Oily side chains gain from being buried, while charged and polar groups pay for leaving water unless they find a partner. A binder must manage both at this site on a STAS/SEC14 domain-containing protein from Burkholderiales, where aliphatic and aromatic residues mix with acids and bases. All structures and binding outcomes here are computed predictions, and none comes from an experiment.

Target sequence: MTIQVEFATPNHIDIRVNGLMLRDDVDSTKYQIHDLMQEHGKCMVMIRLESGLLGMQALVSWDDIDVDHYIKEHIIRLAVVGDLRWRDSALLYLFNSMVPFQIEYFPSAHEELATAWLTHPVDVASNG

Starting minibinder, 63 residues: NKSLEKKKKFEKPKNKFEKEIEEYERLYEENGGDEEILEELEDLKQEYYIFLLLANLFFLGFD

In silico complex, binder last:
Amino acid sequence: MTIQVEFATPNHIDIRVNGLMLRDDVDSTKYQIHDLMQEHGKCMVMIRLESGLLGMQALVSWDDIDVDHYIKEHIIRLAVVGDLRWRDSALLYLFNSMVPFQIEYFPSAHEELATAWLTHPVDVASNG
Amino acid sequence: NKSLEKKKKFEKPKNKFEKEIEEYERLYEENGGDEEILEELEDLKQEYYIFLLLANLFFLGFD
Repeated sequence: MTIQVEFATPNHIDIRVNGLMLRDDVDSTKYQIHDLMQEHGKCMVMIRLESGLLGMQALVSWDDIDVDHYIKEHIIRLAVVGDLRWRDSALLYLFNSMVPFQIEYFPSAHEELATAWLTHPVDVASNG
Repeated sequence: NKSLEKKKKFEKPKNKFEKEIEEYERLYEENGGDEEILEELEDLKQEYYIFLLLANLFFLGFD
């Protein structure tokens, strides 16, 4: 299982990603997120890019557009946690997607900052 | 067309990654399996896989 989805009360979805990613793993993850959002409403989402993505099938499915729209409209904030080497590329792509929610990238060494930001987004800038 | 516009926003960076990976694979073979080239190739692949993951999870919800 290359993508693992967990729910934390009250409304947090935690996604762990590593290993070889198949189209079916991505599709299953989308349906899991969708079902959690149907049950719990809008959620904060954390994606943990753990070590060693080994590969991925390079296909994007367009036949699940209703699920994608539902997920997009039910994300409150998205935190991505991973190696700093990938920060700029991840943020560049996410901004190109023009999504209606805030996105921030946090280094793995500071995962607690991601958790704090998801809970109190206006207070993340309190470091200045 | 919305479907064509979404494909272009995904395929442009996808094609750029794939061309860079192909070039580094060629360099790796031309240099007899140089480990420094292999490290750069692996980093580029990780970046590509992160792009594919994020595109697959969130790109289709764009517009």

Each variant is compared with the parent sequence, the best design up to that point. Changes are always in the binder, and residues belong to the binder unless introduced as the target's.

## Variant 1

Problem: What follows from E47T and L53W in helix 2, with L60P and G61K in the terminal loop?

Solution: Predicted binding is reduced. In the parent sequence, E47 hydrogen-bonds to target S89, L53 meets target V17 and M21, and L60 and G61 touch target W62 and K72. The variant cannot be placed reliably, so crowding by tryptophan or loop strain from proline remains conjecture.

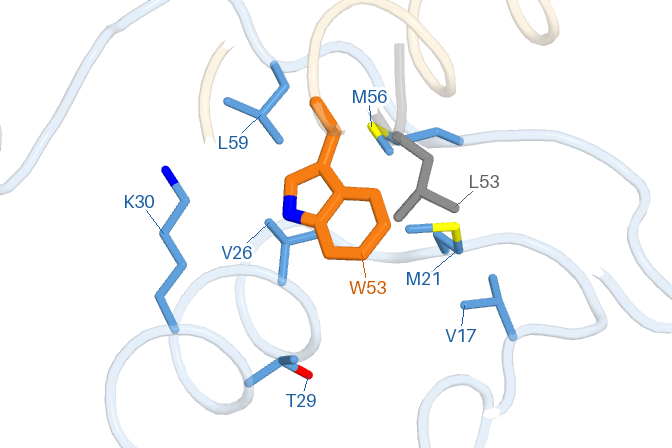
L53W, with the old side chain gray, the new one orange, and target residues including V17, M21 and M56 blue. Dashes in these pictures mark polar contacts in a single prediction; only those that persist from model to model count as bonds in the text.

## Variant 2

Problem: How does the binder fare with F10L in helix 1, E47T and A55G in helix 2, and F62M in the loop?

Solution: Predicted binding is essentially unchanged. Position 10 leaves target V60, position 62 leaves target S97 and M98, and T47 loses target W86 and the hydrogen bond to target S89. The pose shifts, and gains may compensate: G55 makes a backbone hydrogen bond to target Y93, while L53 and L54 reach target I47. The parent sequence stays.

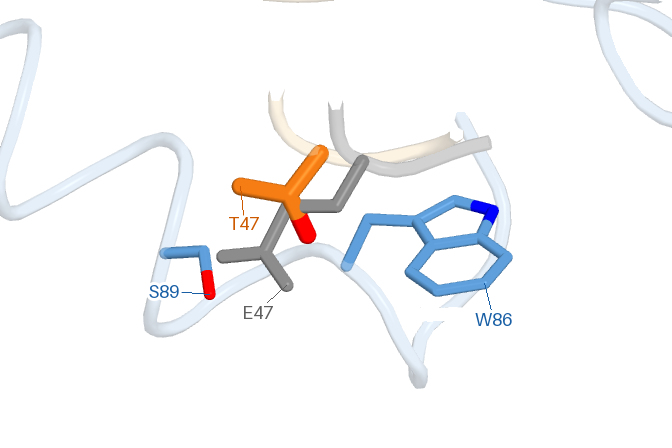
E47T beside target W86 and S89.

## Variant 3

Problem: What do Q46W and Y48F do in helix 2?

Solution: They reduce predicted binding, and no dependable pose emerges. Q46 originally lies against target W86 and hydrogen-bonds to the backbone of target L53, whereas Y48 has no lasting contact. A bulky indole may fit poorly in the glutamine's place, though neither change is tested alone.

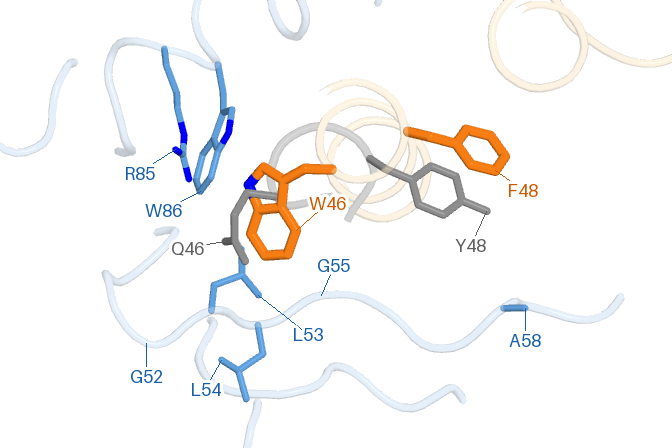
Q46W and Y48F with target L53, R85 and W86.

## Variant 4

Problem: What happens when P13Q in helix 1 joins Y49T and F59V in helix 2?

Solution: Predicted binding is greatly improved, and all three changes carry forward. In a shifted pose, Q13 reaches target L91 and L94, where proline had no steady partner. T49 keeps target G55 and M56 but releases target L53 and L54. V59 trades target Y93 for target F95, M98 and V99, adding a backbone hydrogen bond to target K72. Shedding two rings may let the binder settle against this nonpolar patch.

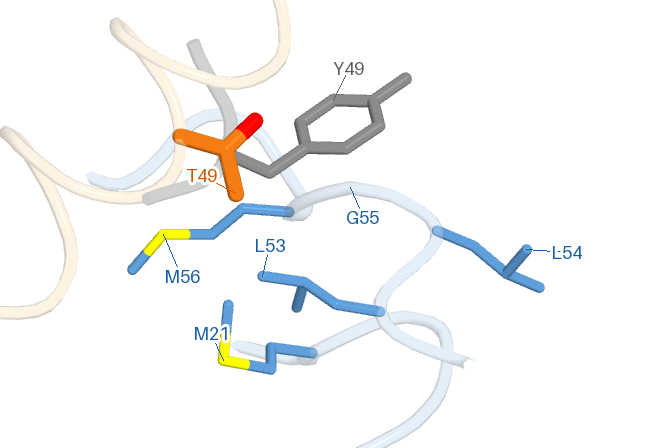
Y49T beside target L53, L54, G55 and M56.

## Variant 5

Problem: What is the effect of K9R in helix 1 with E40D, L53V and N56Y in helix 2?

Solution: The combination reduces predicted binding. The shorter D40 loses a salt bridge to target R87. V53 still meets target V17 and M21, and Y56 adds target M56 and L59, but the binder moves and Q13 and F17 leave target L91. Those losses may outweigh the tyrosine's gains.

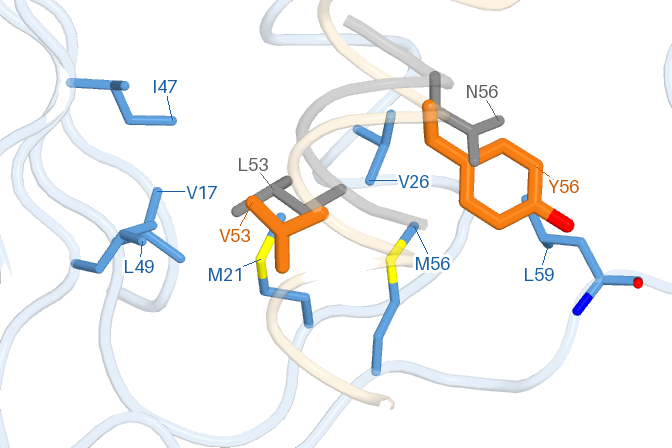
N56Y and L53V with target V17, M21, M56 and L59.

## Variant 6

Problem: How do K7A, Q13N and F17Y, all in helix 1, affect the design?

Solution: They leave predicted binding about the same and are not kept. A7 gives up target W62, N13 retains target L94 but not target L91, and Y17 leaves target L91 to graze target D88. The lost contacts therefore seem dispensable here.

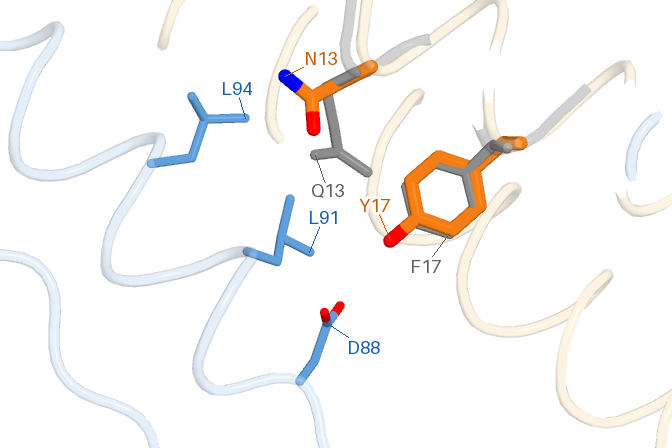
Q13N and F17Y near target D88, L91 and L94.

## Variant 7

Problem: What comes of T49V in helix 2 and D63L at the chain's end?

Solution: Predicted binding is sharply reduced. Beforehand, T49 rests on target G55 and M56, and D63 only brushes target H69. Both changes swap a polar group for hydrocarbon, but with no trustworthy pose the contacts cannot explain so large a loss.

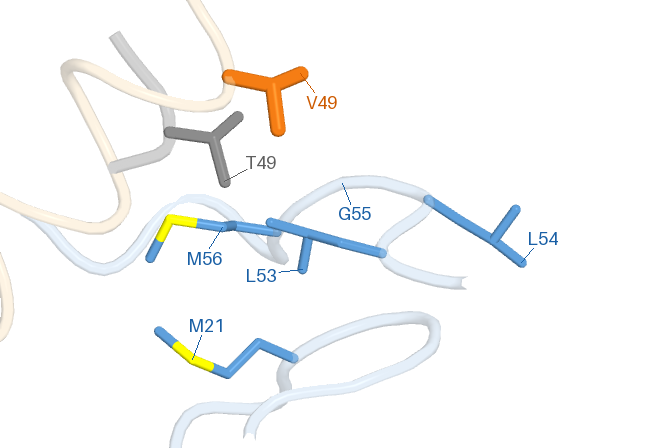
T49V with target M21, G55 and M56.

## Variant 8

Problem: What do two charge reversals do, K6D in helix 1 and E47K in helix 2?

Solution: Predicted binding is improved, and both enter the parent sequence. D6 stays against target M98 without the former backbone hydrogen bond, and K47 stays against target W86. Elsewhere, K2 and Q46 gain hydrogen bonds to the backbone of target S97 and L53, respectively. Lysine's long, positively tipped chain may suit the indole, but the credit belongs to the pair.

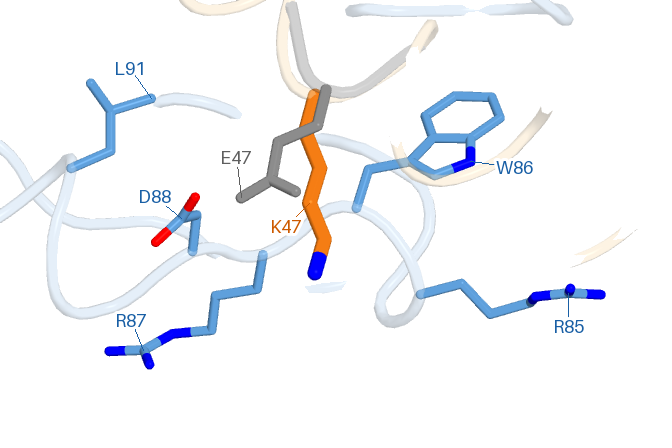
E47K among target R85, W86, R87 and D88.

## Variant 9

Problem: How do K47D and Y48I in helix 2 work with L60W and F62L in the loop?

Solution: Together they greatly reduce predicted binding. D47 loses target W86 and scarcely reaches target R85, while position 48 remains out of contact. W60 turns from target W62 to target M98, and L62 only skims target W62. Looser packing around both target tryptophans is a plausible cause.

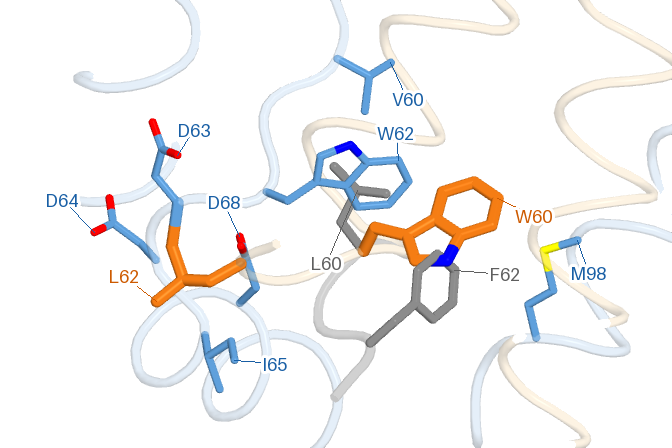
L60W and F62L with target W62, D68 and M98.

## Variant 10

Problem: What results from K7R in helix 1, K47T in helix 2 and L60S in the loop?

Solution: Predicted binding is much reduced. R7 and S60 keep target W62, and T47 and S60 form hydrogen bonds to target D88 and D68, respectively. However, positions 46, 47 and 50 all lose target W86. New hydrogen bonds must compete with water and probably cannot repay that lost burial.

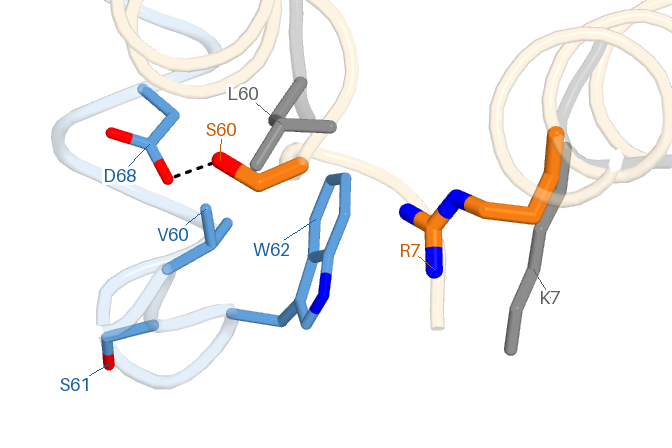
L60S and K7R near target W62 and D68.

## Variant 11

Problem: What happens with K47G, F51L and L54I along helix 2?

Solution: This set reduces predicted binding. G47 has no side chain to lay against target W86, and L51 keeps target F95 but loses target L91. I54 exchanges target V80 for target L92. Thinner packing may be responsible, along with glycine's tendency to loosen a helix.

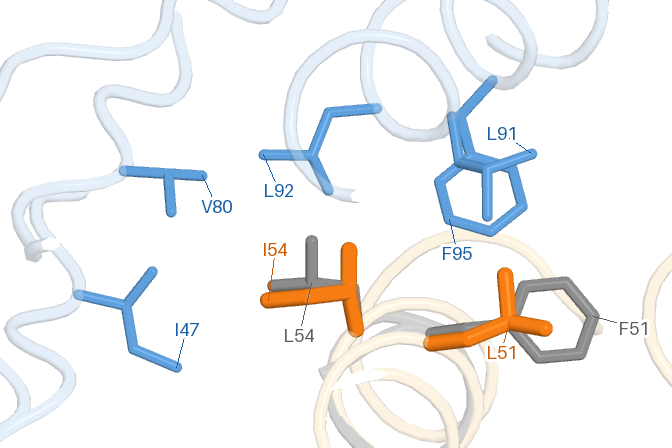
L54I and F51L with target I47, V80, L91, L92 and F95.

## Variant 12

Problem: What about F10L in helix 1, D43L and L54V in helix 2, and L60I in the loop?

Solution: Predicted binding is improved, and all four are kept. L10 moves from target V60 and W62 to target M98, while E11 gains a hydrogen bond to target W62. L43 replaces a salt bridge to target R85 with packing. V54 retains only target F95, and I60 adds target D68 to its contact with target W62. A better fit around target W62 and M98 may outweigh the losses.

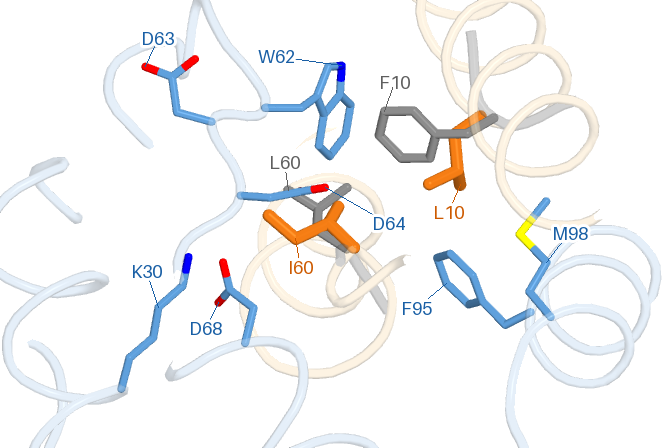
L60I and F10L with target W62, D68 and M98.

## Variant 13

Problem: What follows from K9L in helix 1, L43D and N56H in helix 2, and G61P in the loop?

Solution: Predicted binding is strongly reduced. D43 restores the salt bridge to target R85, L9 keeps target L94 and M98, and H56 keeps the backbone hydrogen bond to target K30. P61 now presses on target W62, which loses its hydrogen bond with E11 and its contact with K14. Proline may disturb that arrangement, though its effect is not isolated.

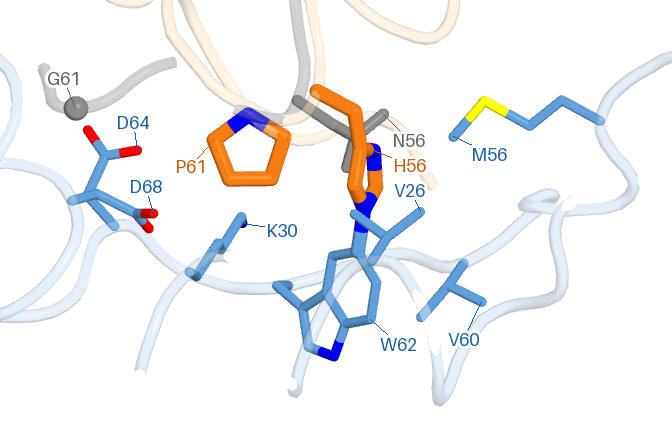
N56H and G61P with target V26, K30, M56 and W62.

## Variant 14

Problem: How does D6S in helix 1 combine with F51Y, L52K and F58I in helix 2?

Solution: Predicted binding is greatly reduced, and the binder's placement becomes uncertain. In the parent sequence, F51 meets target W62, L91 and F95, L52 meets target M56, and F58 nestles among target I15, V45, I47, I75 and L78. Adding a hydroxyl and a charge to this oily face, while removing a ring, probably spoils the match.

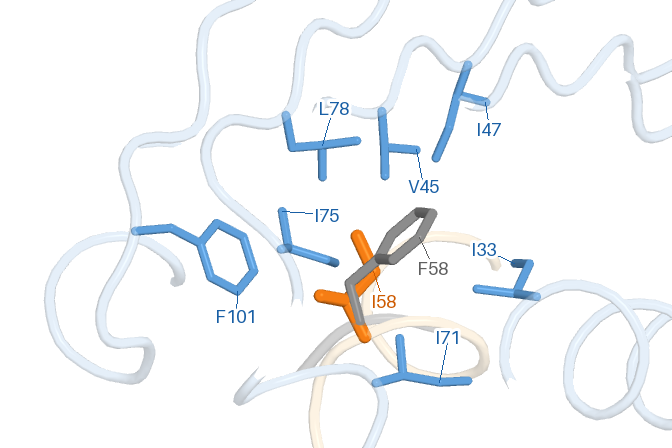
F58I among target V45, I47, I75 and L78.

## Variant 15

Problem: What do E11Q in helix 1 and K47E and F51L in helix 2 produce?

Solution: The result is a large reduction in predicted binding. Q11 and L51 both lose target W62. E47 forms a salt bridge with target R85 but leaves target W86, as does Q46. Charge pairing seems a poor substitute for contact with the two indoles.

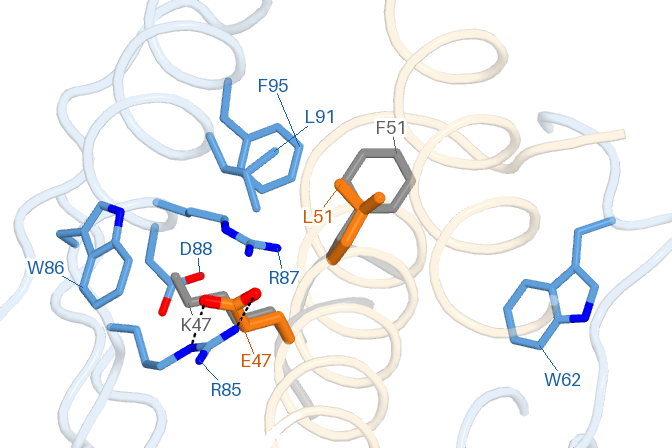
K47E and F51L with target W62, R85, W86 and F95.

## Variant 16

Problem: What is the effect of F51I and A55V in helix 2 with G61A in the loop?

Solution: They reduce predicted binding severely. I51 loses target W62 and V55 loses target F95, although A61 settles against target D68 and H69. V59 also loses its backbone hydrogen bond to target K72. Side chains that branch near the backbone may seat the helix poorly at these positions.

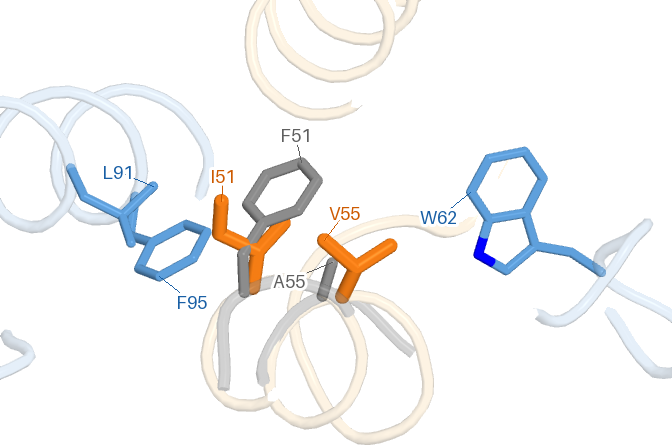
F51I and A55V against target W62, L91 and F95.

## Variant 17

Problem: What happens when T49Y and V59F return two starting residues to helix 2?

Solution: Predicted binding is reduced. Y49 adds target L54, and F59 keeps target F95, M98 and V99 but loses the backbone hydrogen bond to target K72. Hydrogen bonds to target W62 and W86 also disappear. As in variant 4, the smaller pair appears to fit better, though the two positions are not separated.

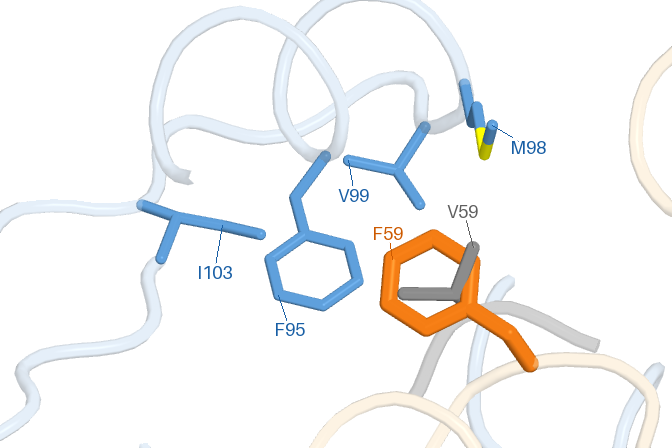
V59F beside target F95, M98 and V99.

## Variant 18

Problem: How do L43V, I50Y and V59M in helix 2 fare?

Solution: With these changes, predicted binding is reduced. V43 still touches target R85. Y50 reaches target V80, L91, F95 and Y105 but abandons target L53 and W86, and M59 loses the backbone hydrogen bond to target K72. The larger side chains may displace their neighbors, since F51, A55 and F58 also shed contacts.

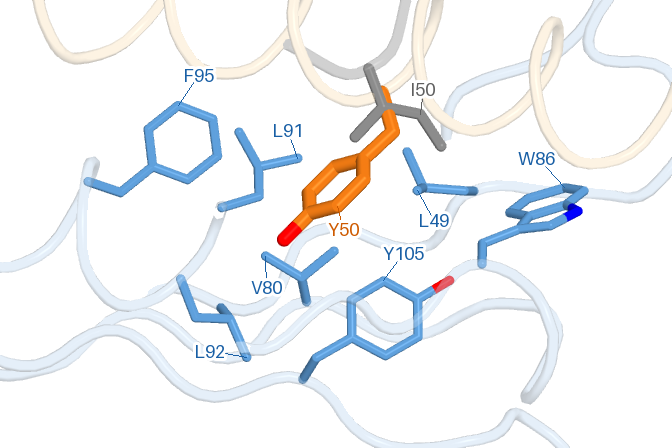
I50Y with target L49, V80, W86, F95 and Y105.

## What the target wants

The best design overall is variant 12, which combines its own changes with those of variants 4 and 8. Its predicted binding is greatly improved over the start, and its interface is modelled with confidence.

Final sequence: NKSLEDKKKLEKQKNKFEKEIEEYERLYEENGGDEEILEELELLKQKYTIFLLVANLFVIGFD

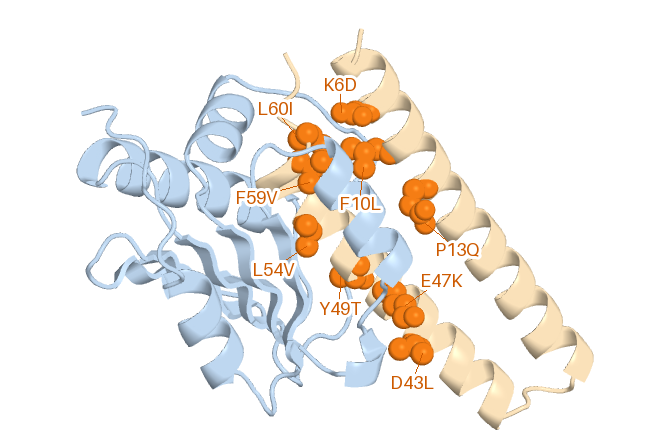
The final complex, with the target pale blue, the binder pale orange, and side chains that differ from the start as orange spheres.

The predictions favor a nonpolar face on helix 2: phenylalanine at 51 against target W62, L91 and F95, phenylalanine at 58 in the aliphatic cluster around target I47, and aliphatic residues at 50, 52 to 55 and 57. They prefer the compact pair T49 and V59, with the backbone hydrogen bond from V59 to target K72 intact.

They also favor covering both target tryptophans. Q46, K47 and I50 engage target W86, while E11, K14, F51, A55 and I60 surround target W62. Helix 1 adds packing along target L91, L94 and M98.

Combinations to avoid include those with large rings at 46, 50, 53 or 59, a smaller residue at 51, polar groups on the oily face, or proline in the terminal loop. Because every variant carries several changes, these preferences are inferences. Across them, an added salt bridge or hydrogen bond does not improve predicted binding when it comes with a loss of packing on both tryptophans.